What a Transcriptional Regulator Asks of a Small Binder

The target is an ANR family transcriptional regulator from Pasteurellaceae, possibly one domain of the full protein. The binder is an 89-residue minibinder, a small bundle of helices.

Target sequence: MDEKEQKHKEVAEKAAETERNGDYEKAARYWTKASLLTAKSAEFNWCNARSQFCQRMATRPFTGASK
Starting design: MSEAEKLIRIIARIYAQMIMKGKLPPDSLFKELIRKLKKEVKDSKEAEELVIKIGEEELREKMSDEDAEELIEFLKAEIRYGFEKYFDQ

Predicted complex (target, then binder):
Amino acid sequence: MDEKEQKHKEVAEKAAETERNGDYEKAARYWTKASLLTAKSAEFNWCNARSQFCQRMATRPFTGASK
Amino acid sequence: MSEAEKLIRIIARIYAQMIMKGKLPPDSLFKELIRKLKKEVKDSKEAEELVIKIGEEELREKMSDEDAEELIEFLKAEIRYGFEKYFDQ
Repeated sequence: MDEKEQKHKEVAEKAAETERNGDYEKAARYWTKASLLTAKSAEFNWCNARSQFCQRMATRPFTGASK
Repeated sequence: MSEAEKLIRIIARIYAQMIMKGKLPPDSLFKELIRKLKKEVKDSKEAEELVIKIGEEELREKMSDEDAEELIEFLKAEIRYGFEKYFDQ
């Protein structure tokens, strides 16, 4: 449990770094792994939400704001 | 206008503008903004709902309804879980 939460923090930090670098496909995978390494619902939901966003943008980014 | 209202609008507009570009604000920026907002409001839920409302209005104003509805769900998730993560600590 404490060891699992330490791994969660490490993987989430890696996900954030990868996301900052613009590699949304890899960031999504790291966020998903991070969500599976925590028993805290707030952390699970947040990591999963970021993963879903990164997955969506990695394959088909929005370009609807042409203005 | 109050400092709380100014911060709520700033958070909402940053999220809406970045999401329209297919991006999310860096986690560190969100944490900083929530910490400042926490000094100005007592009830995180009320502030959270206002950020979401203003962000939704921004998206609907600048995008088609179909696109806005999809992005609104991402915005809601980010705001709700970000407040839970950073406002309640």

The starting design lies mainly along the target's helices, with helix 4 doing most of the work. There the binder's F74 packs against the target's Q52, F53 and R56, Y81 covers N45, W46 and A49, and three charged residues form salt bridges: E70 with R56, E78 with R50, and K85 with E43. A loop adds L24, resting on the target's R50 and F53, and P25, whose backbone hydrogen-bonds to R50. Every structure and outcome described here is a computer model's view of the interface, not a laboratory result. The starting design is the first incumbent, and each variant is compared with the incumbent of its moment.

What happens with a swap of I to A at position 19, on the binder's helix 1? Predicted affinity rises, and the variant becomes the incumbent. I19 only grazes the target's F53, and A19 does little more, brushing F53, M57 and F62. The clearer gains are nearby: L24 now packs on the target's Y24 and hydrogen-bonds to it through its backbone, while D27 reaches W31. D67 loses its packing on F62. Perhaps the smaller side chain lets the loop settle closer.

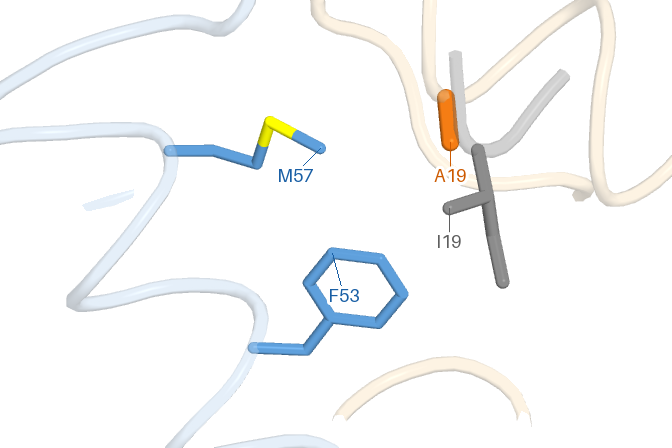
Close-up of I to A at position 19, with the old side chain gray, the new one orange and the target's F53 and M57 blue. These views use one predicted model apiece and draw its polar contacts as dashes; the description keeps to bonds found in a majority of the models.

What if L becomes S at position 24, in the loop, and R becomes E at position 35, on helix 2? The pair is predicted to be strongly damaging, so the incumbent stays. L24 packs on the target's Y24, R50, F53, C54 and M57, whereas R35 has no steady contact. The model no longer places the variant dependably, so its new contacts cannot be read. Serine offers less greasy surface than leucine, which may matter, but the charge reversal at position 35 could equally be responsible.

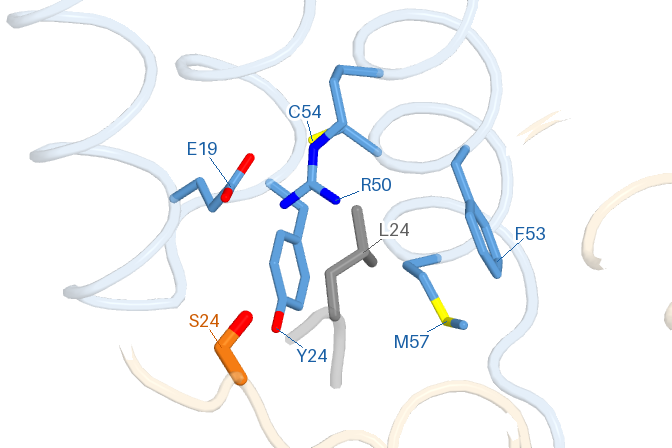
Close-up of L to S at position 24, laid onto the earlier design's pose, with the target's E19, Y24, R50, F53, C54 and M57.

Can the same loop take larger side chains, G to Q at position 22 and L to W at position 24? Predicted affinity falls, and the incumbent remains. Q22 packs on the target's F53, M57 and F62, where G22 merely brushed its surroundings. W24, however, keeps only R50 and F53, losing Y24, C54, M57 and the backbone hydrogen bond to Y24. The whole pose shifts, and D27 lets go of W31 and W46. Tryptophan's bulk may be hard to seat here, though the two swaps cannot be separated.

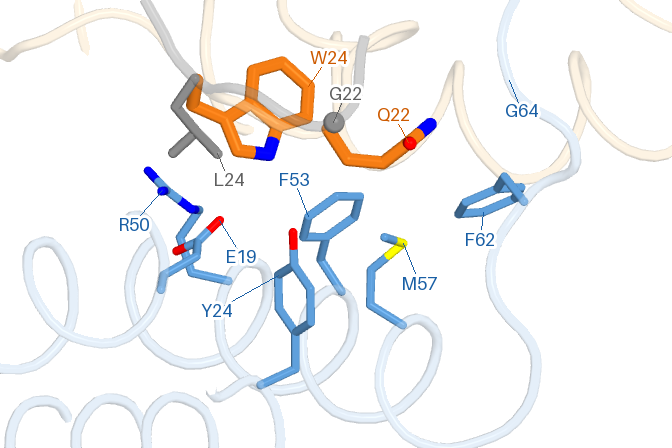
Close-up of G to Q at position 22 and L to W at position 24, with the old binder laid onto the new pose and the target's E19, Y24, R50, F53, M57, F62 and G64.

How does a trio fare: Q to E at position 17 on helix 1, L to S at position 24 in the loop, and E to K at position 84 on helix 4? Predicted affinity falls sharply, and the incumbent is kept. Q17 has no steady target contact, L24 has its broad greasy patch, and E84 packs on the target's A42. Again no reliable placement emerges, so the contacts cannot say which swap does the harm.

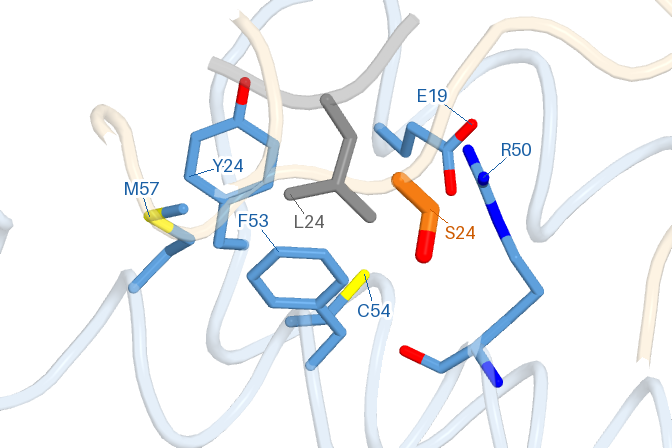
Close-up of L to S at position 24, laid onto the earlier design's pose, with the target's E19, Y24, R50, F53, C54 and M57.

What do two lysine replacements do, K to L at position 62 on helix 3 and K to Y at position 85 on helix 4? Together they are predicted to be advantageous, and this variant becomes the incumbent. K85 packs on the target's E43 and W46 and pairs with E43's charge; Y85 gives up the salt bridge but keeps the packing. An aromatic ring probably suits a tryptophan neighbor. L62 gains a backbone-to-backbone hydrogen bond with A65. Elsewhere A19 now packs on F62 and M20 on T63 and G64, while D27 loses W31 and W46. The credit is shared.

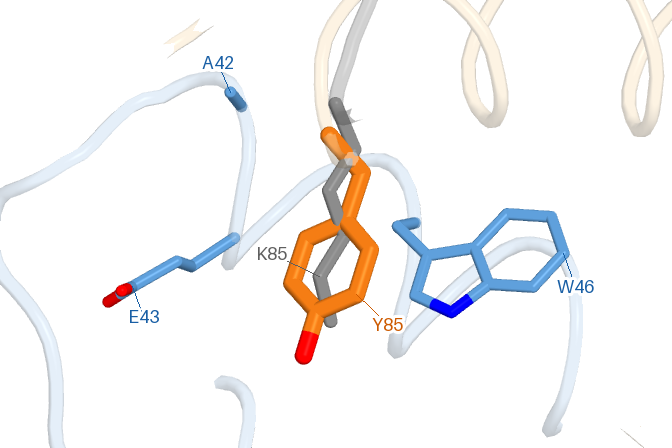
Close-up of K to Y at position 85, with the target's A42, E43 and W46.

Do three swaps work together, P to K at position 25 in the loop, with E to D at position 78 and Y to R at position 81 on helix 4? They are predicted to be badly damaging, and the incumbent holds. P25's backbone hydrogen bond to the target's R50 disappears, and K25 just grazes R20, another positive charge. D78 hydrogen-bonds to W46 but loses E78's salt bridge with R50 and its packing on F53. R81 pairs with E43 but no longer packs on N45. The pose also moves. The shorter acid may fail to reach R50, but no single swap can be blamed.

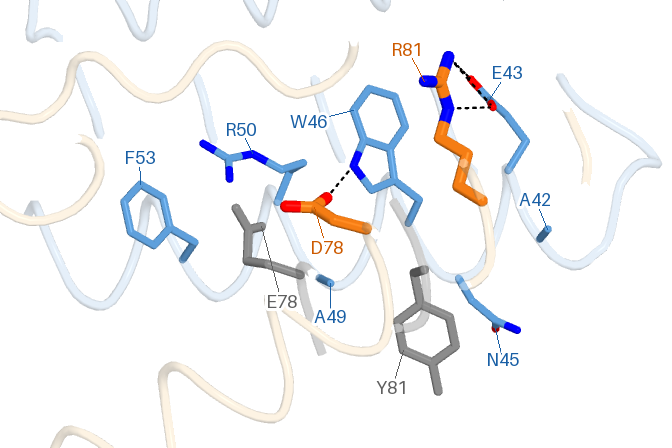
Close-up of E to D at position 78 and Y to R at position 81, with the target's A42, E43, N45, W46, A49, R50 and F53.

Is there room for A to F at position 77, on helix 4? Predicted affinity falls, and the incumbent stays. This swap stands alone, so the effect belongs to it. Both A77 and F77 only skim the target's A49, so the large ring wins no real partner. Meanwhile E70 loses its packing on R56 and F62, although D67 gains a salt bridge with R56. The added bulk may disturb its neighbors.

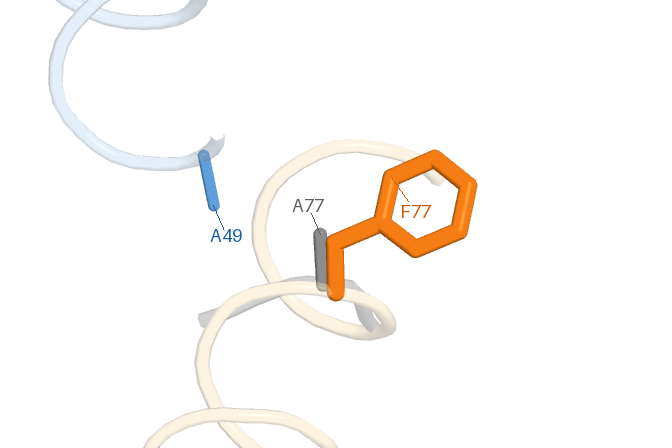
Close-up of A to F at position 77, with the target's A49.

What follows from I to M at position 11 on helix 1, L to S at position 24 in the loop, and A to Q at position 77 on helix 4? Predicted affinity rises, and this trio becomes the incumbent. S24 gives up packing on the target's Y24, F53, C54 and M57 but hydrogen-bonds to E19, and its backbone still hydrogen-bonds to Y24. Q77 lightly touches A49 and Q52; M11, like I11, has no steady contact. G22's backbone now bonds to Y24, and S64's to the backbone of T63. A small polar residue may suit E19, but the benefit cannot be assigned to one swap. Serine appeared in two failed variants, each with other partners and on an earlier incumbent.

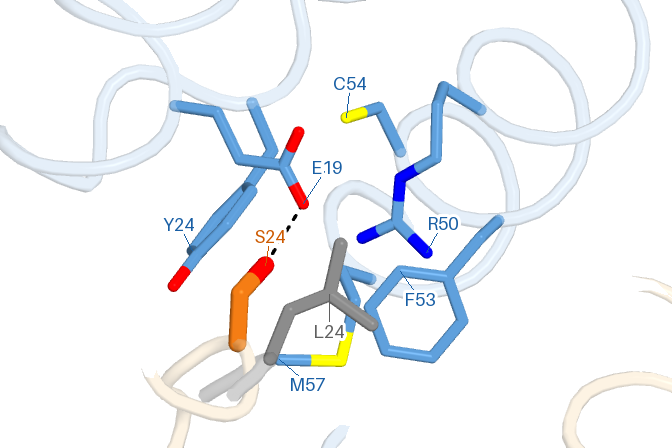
Close-up of L to S at position 24, with the target's E19, Y24, R50, F53, C54 and M57.

What if I becomes E at position 10 on helix 1, K becomes R at position 53 on helix 3, and Y returns to K at position 85 on helix 4? Predicted affinity drops steeply, and the incumbent stays. Positions 10 and 53 have no steady target contact before or after. K85 regains a salt bridge with the target's E43 but loses packing on E43 and W46. Y15 and Y81 gain hydrogen bonds, to R50 and E43, while P25 leaves F53 and F74 leaves R56. Losing the aromatic ring may contribute, but the new charge at position 10 is also a suspect.

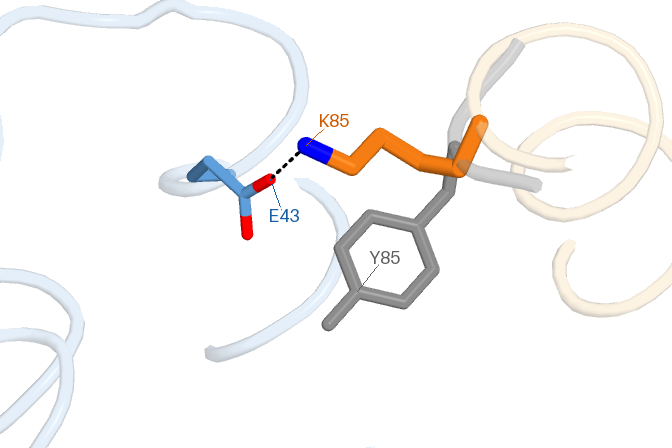
Close-up of Y to K at position 85, with the old binder laid onto the new pose and the target's E43.

Does that lysine do better beside a milder partner, R to K at the binder's position 60 on helix 3, with Y to K at position 85? Predicted affinity still falls, though less severely, and the incumbent remains. Position 60 has no steady contact either way. K85 again exchanges packing on the target's E43 and W46 for a salt bridge with E43. Contacts around the target's loop also go: M63 with F62, and both S64 and D67 with the backbone of T63. One charge pair seems poor payment for the lost aromatic packing.

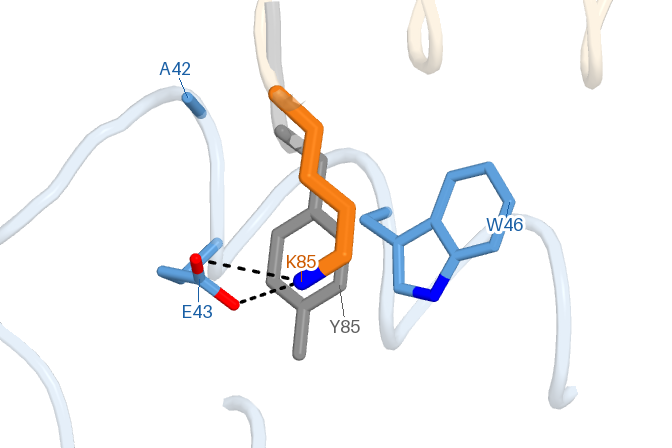
Close-up of Y to K at position 85, with the target's A42, E43 and W46.

How much do the acids on helix 4 matter, tested by E to I at position 70 and E to R at position 78? The pair is predicted to be severely damaging, and the incumbent stands. E70 forms salt bridges with the target's R56 and R60; I70 packs on R56 and F62 but cannot pair with charge. E78 pairs with R50, whereas R78 puts a second positive charge beside it. Lost attraction and new repulsion offer a plausible reason, with the two shares unknown.

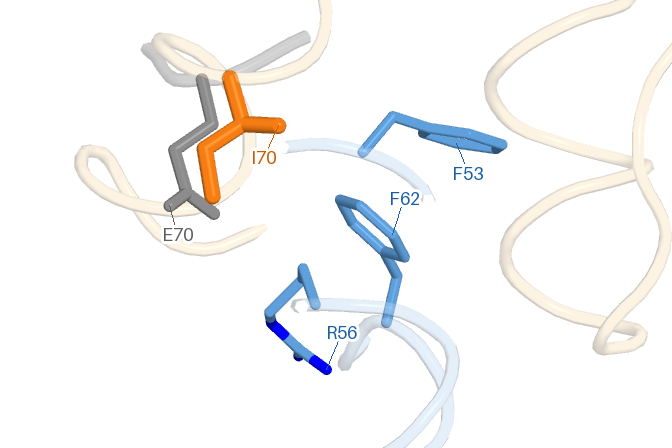
Close-up of E to I at position 70, with the old binder laid onto the new pose and the target's F53, R56 and F62.

What about K to A at position 38 on helix 2, A to L at position 47 on helix 3, and Y to K at position 85 on helix 4? Predicted affinity falls heavily, and the incumbent is unchanged. Positions 38 and 47 have no steady target contact in either design. K85 this time keeps its packing on the target's E43 and W46 and adds the salt bridge with E43. Y15 loses F53, D27 loses its salt bridge with R20, and M63 loses F62, but E70 gains F62. These contacts do not account for so large a fall.

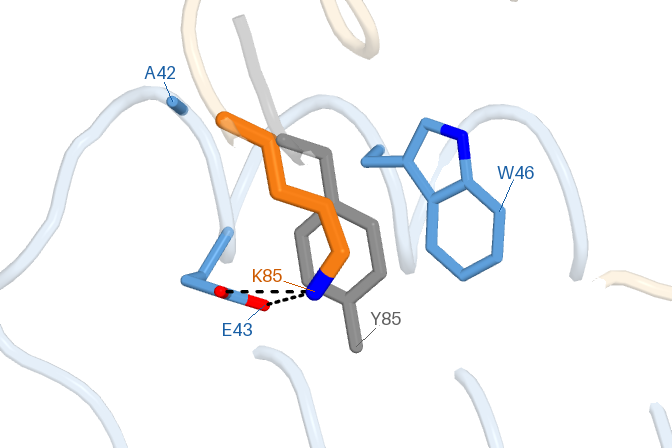
Close-up of Y to K at position 85, with the target's A42, E43 and W46.

Can helix 4 absorb F to L at position 74, E to R at position 84 and Y to F at position 85? The set is predicted to be highly damaging, and the incumbent stays. F74 packs on the target's Q52, F53 and R56, Y85 on E43 and W46, and E84 only brushes A42 and N45. The model finds no trustworthy placement for the variant. Losing the ring at position 74 may hurt, but nothing here isolates it.

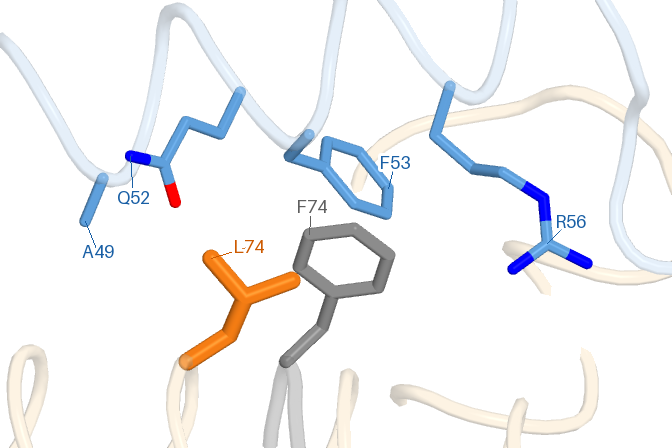
Close-up of F to L at position 74, with the target's A49, Q52, F53 and R56.

What does E to K at position 84, on helix 4, do by itself? It is predicted to be tolerated, with affinity essentially unchanged, so the incumbent is kept. E84 only brushes the target's A42 and N45, and K84 still brushes A42. The backbone bond between S64 and T63 is lost. A side chain with so little contact probably has little say, whatever its charge.

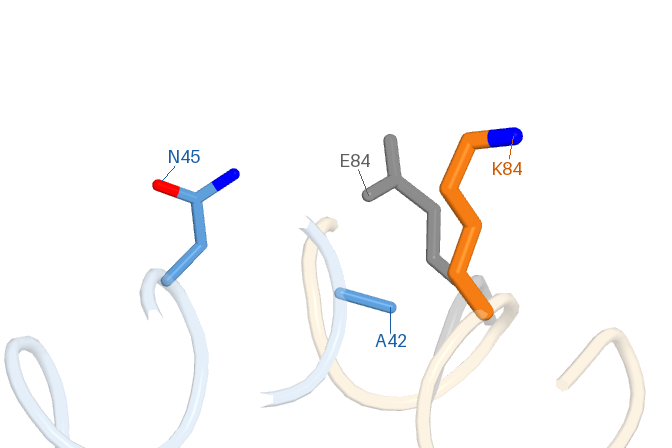
Close-up of E to K at position 84, with the target's A42 and N45.

And R to L at position 80 together with Y to K at position 85, both on helix 4? Predicted affinity falls far, and the incumbent remains. R80 and L80 both lack steady target contact. K85 now has none either, so the packing on the target's E43 and W46 goes without a salt bridge in return. Y15 and P25 also leave F53, though A19 and L71 move onto it. The lost ring is a likely contributor; the part played by position 80 is unclear.

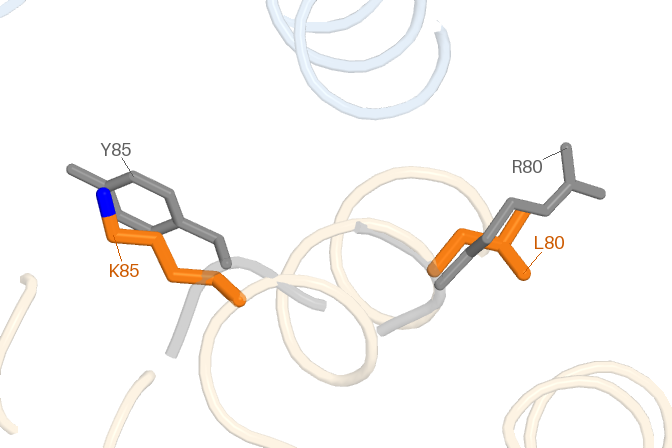
Close-up of R to L at position 80 and Y to K at position 85, with the old binder laid onto the new pose and no target residue close enough to be drawn.

Finally, what of A to S at position 4 on helix 1, D to S at position 27 on helix 2, and L to M at position 71 on helix 4? The trio is predicted to be very damaging, and the incumbent keeps its place. Position 4 touches nothing steadily. D27 has a salt bridge with the target's R20, which the uncharged S27 cannot form. M71 keeps L71's packing on F62 and adds F53, yet Y15 and P25 lose F53 and Y81 loses A49. The missing charge pair may matter, but the swaps came together.

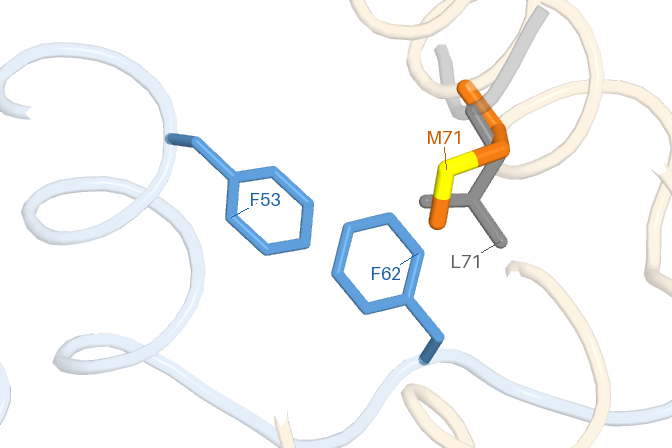
Close-up of L to M at position 71, with the target's F53 and F62.

The best design overall is therefore the incumbent set by the M11, S24 and Q77 trio, which also carries A19, L62 and Y85. Its predicted affinity is far above that of the starting design.

Final design: MSEAEKLIRIMARIYAQMAMKGKSPPDSLFKELIRKLKKEVKDSKEAEELVIKIGEEELRELMSDEDAEELIEFLKQEIRYGFEYYFDQ

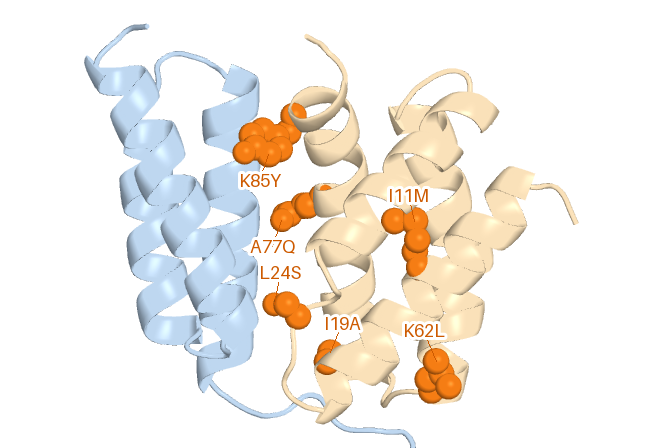
The whole final complex, with the target pale blue, the binder pale orange and the side chains that differ from the start shown as orange spheres.

What does this target want from a binder? The predictions favor aromatic side chains on helix 4: F74 against the target's Q52, F53 and R56, Y81 against N45, W46 and A49, and Y85 against E43 and W46. Position 85 has the most support, since every variant returning it to lysine falls, even when a salt bridge with E43 forms; each, however, carried another swap.

They also favor acids facing the target's arginines: D27 toward R20, D67 and E70 toward R56 and R60, and E78 toward R50. Removing or reversing these charges, or shortening E78, appears only in losing variants, always in company. Greasy L71 and M63 suit F62.

Near the loop, small alanine at position 19 is favored on its own evidence. Serine at position 24 belongs to the best design, but its value seems to depend on its surroundings, and tryptophan there came with a loss. Position 77 disfavors phenylalanine and accepts glutamine, while position 84 tolerates either charge. The predictions advise against bulk without a partner, positive charge beside the arginines, and trading aromatic packing on W46 for a lone salt bridge.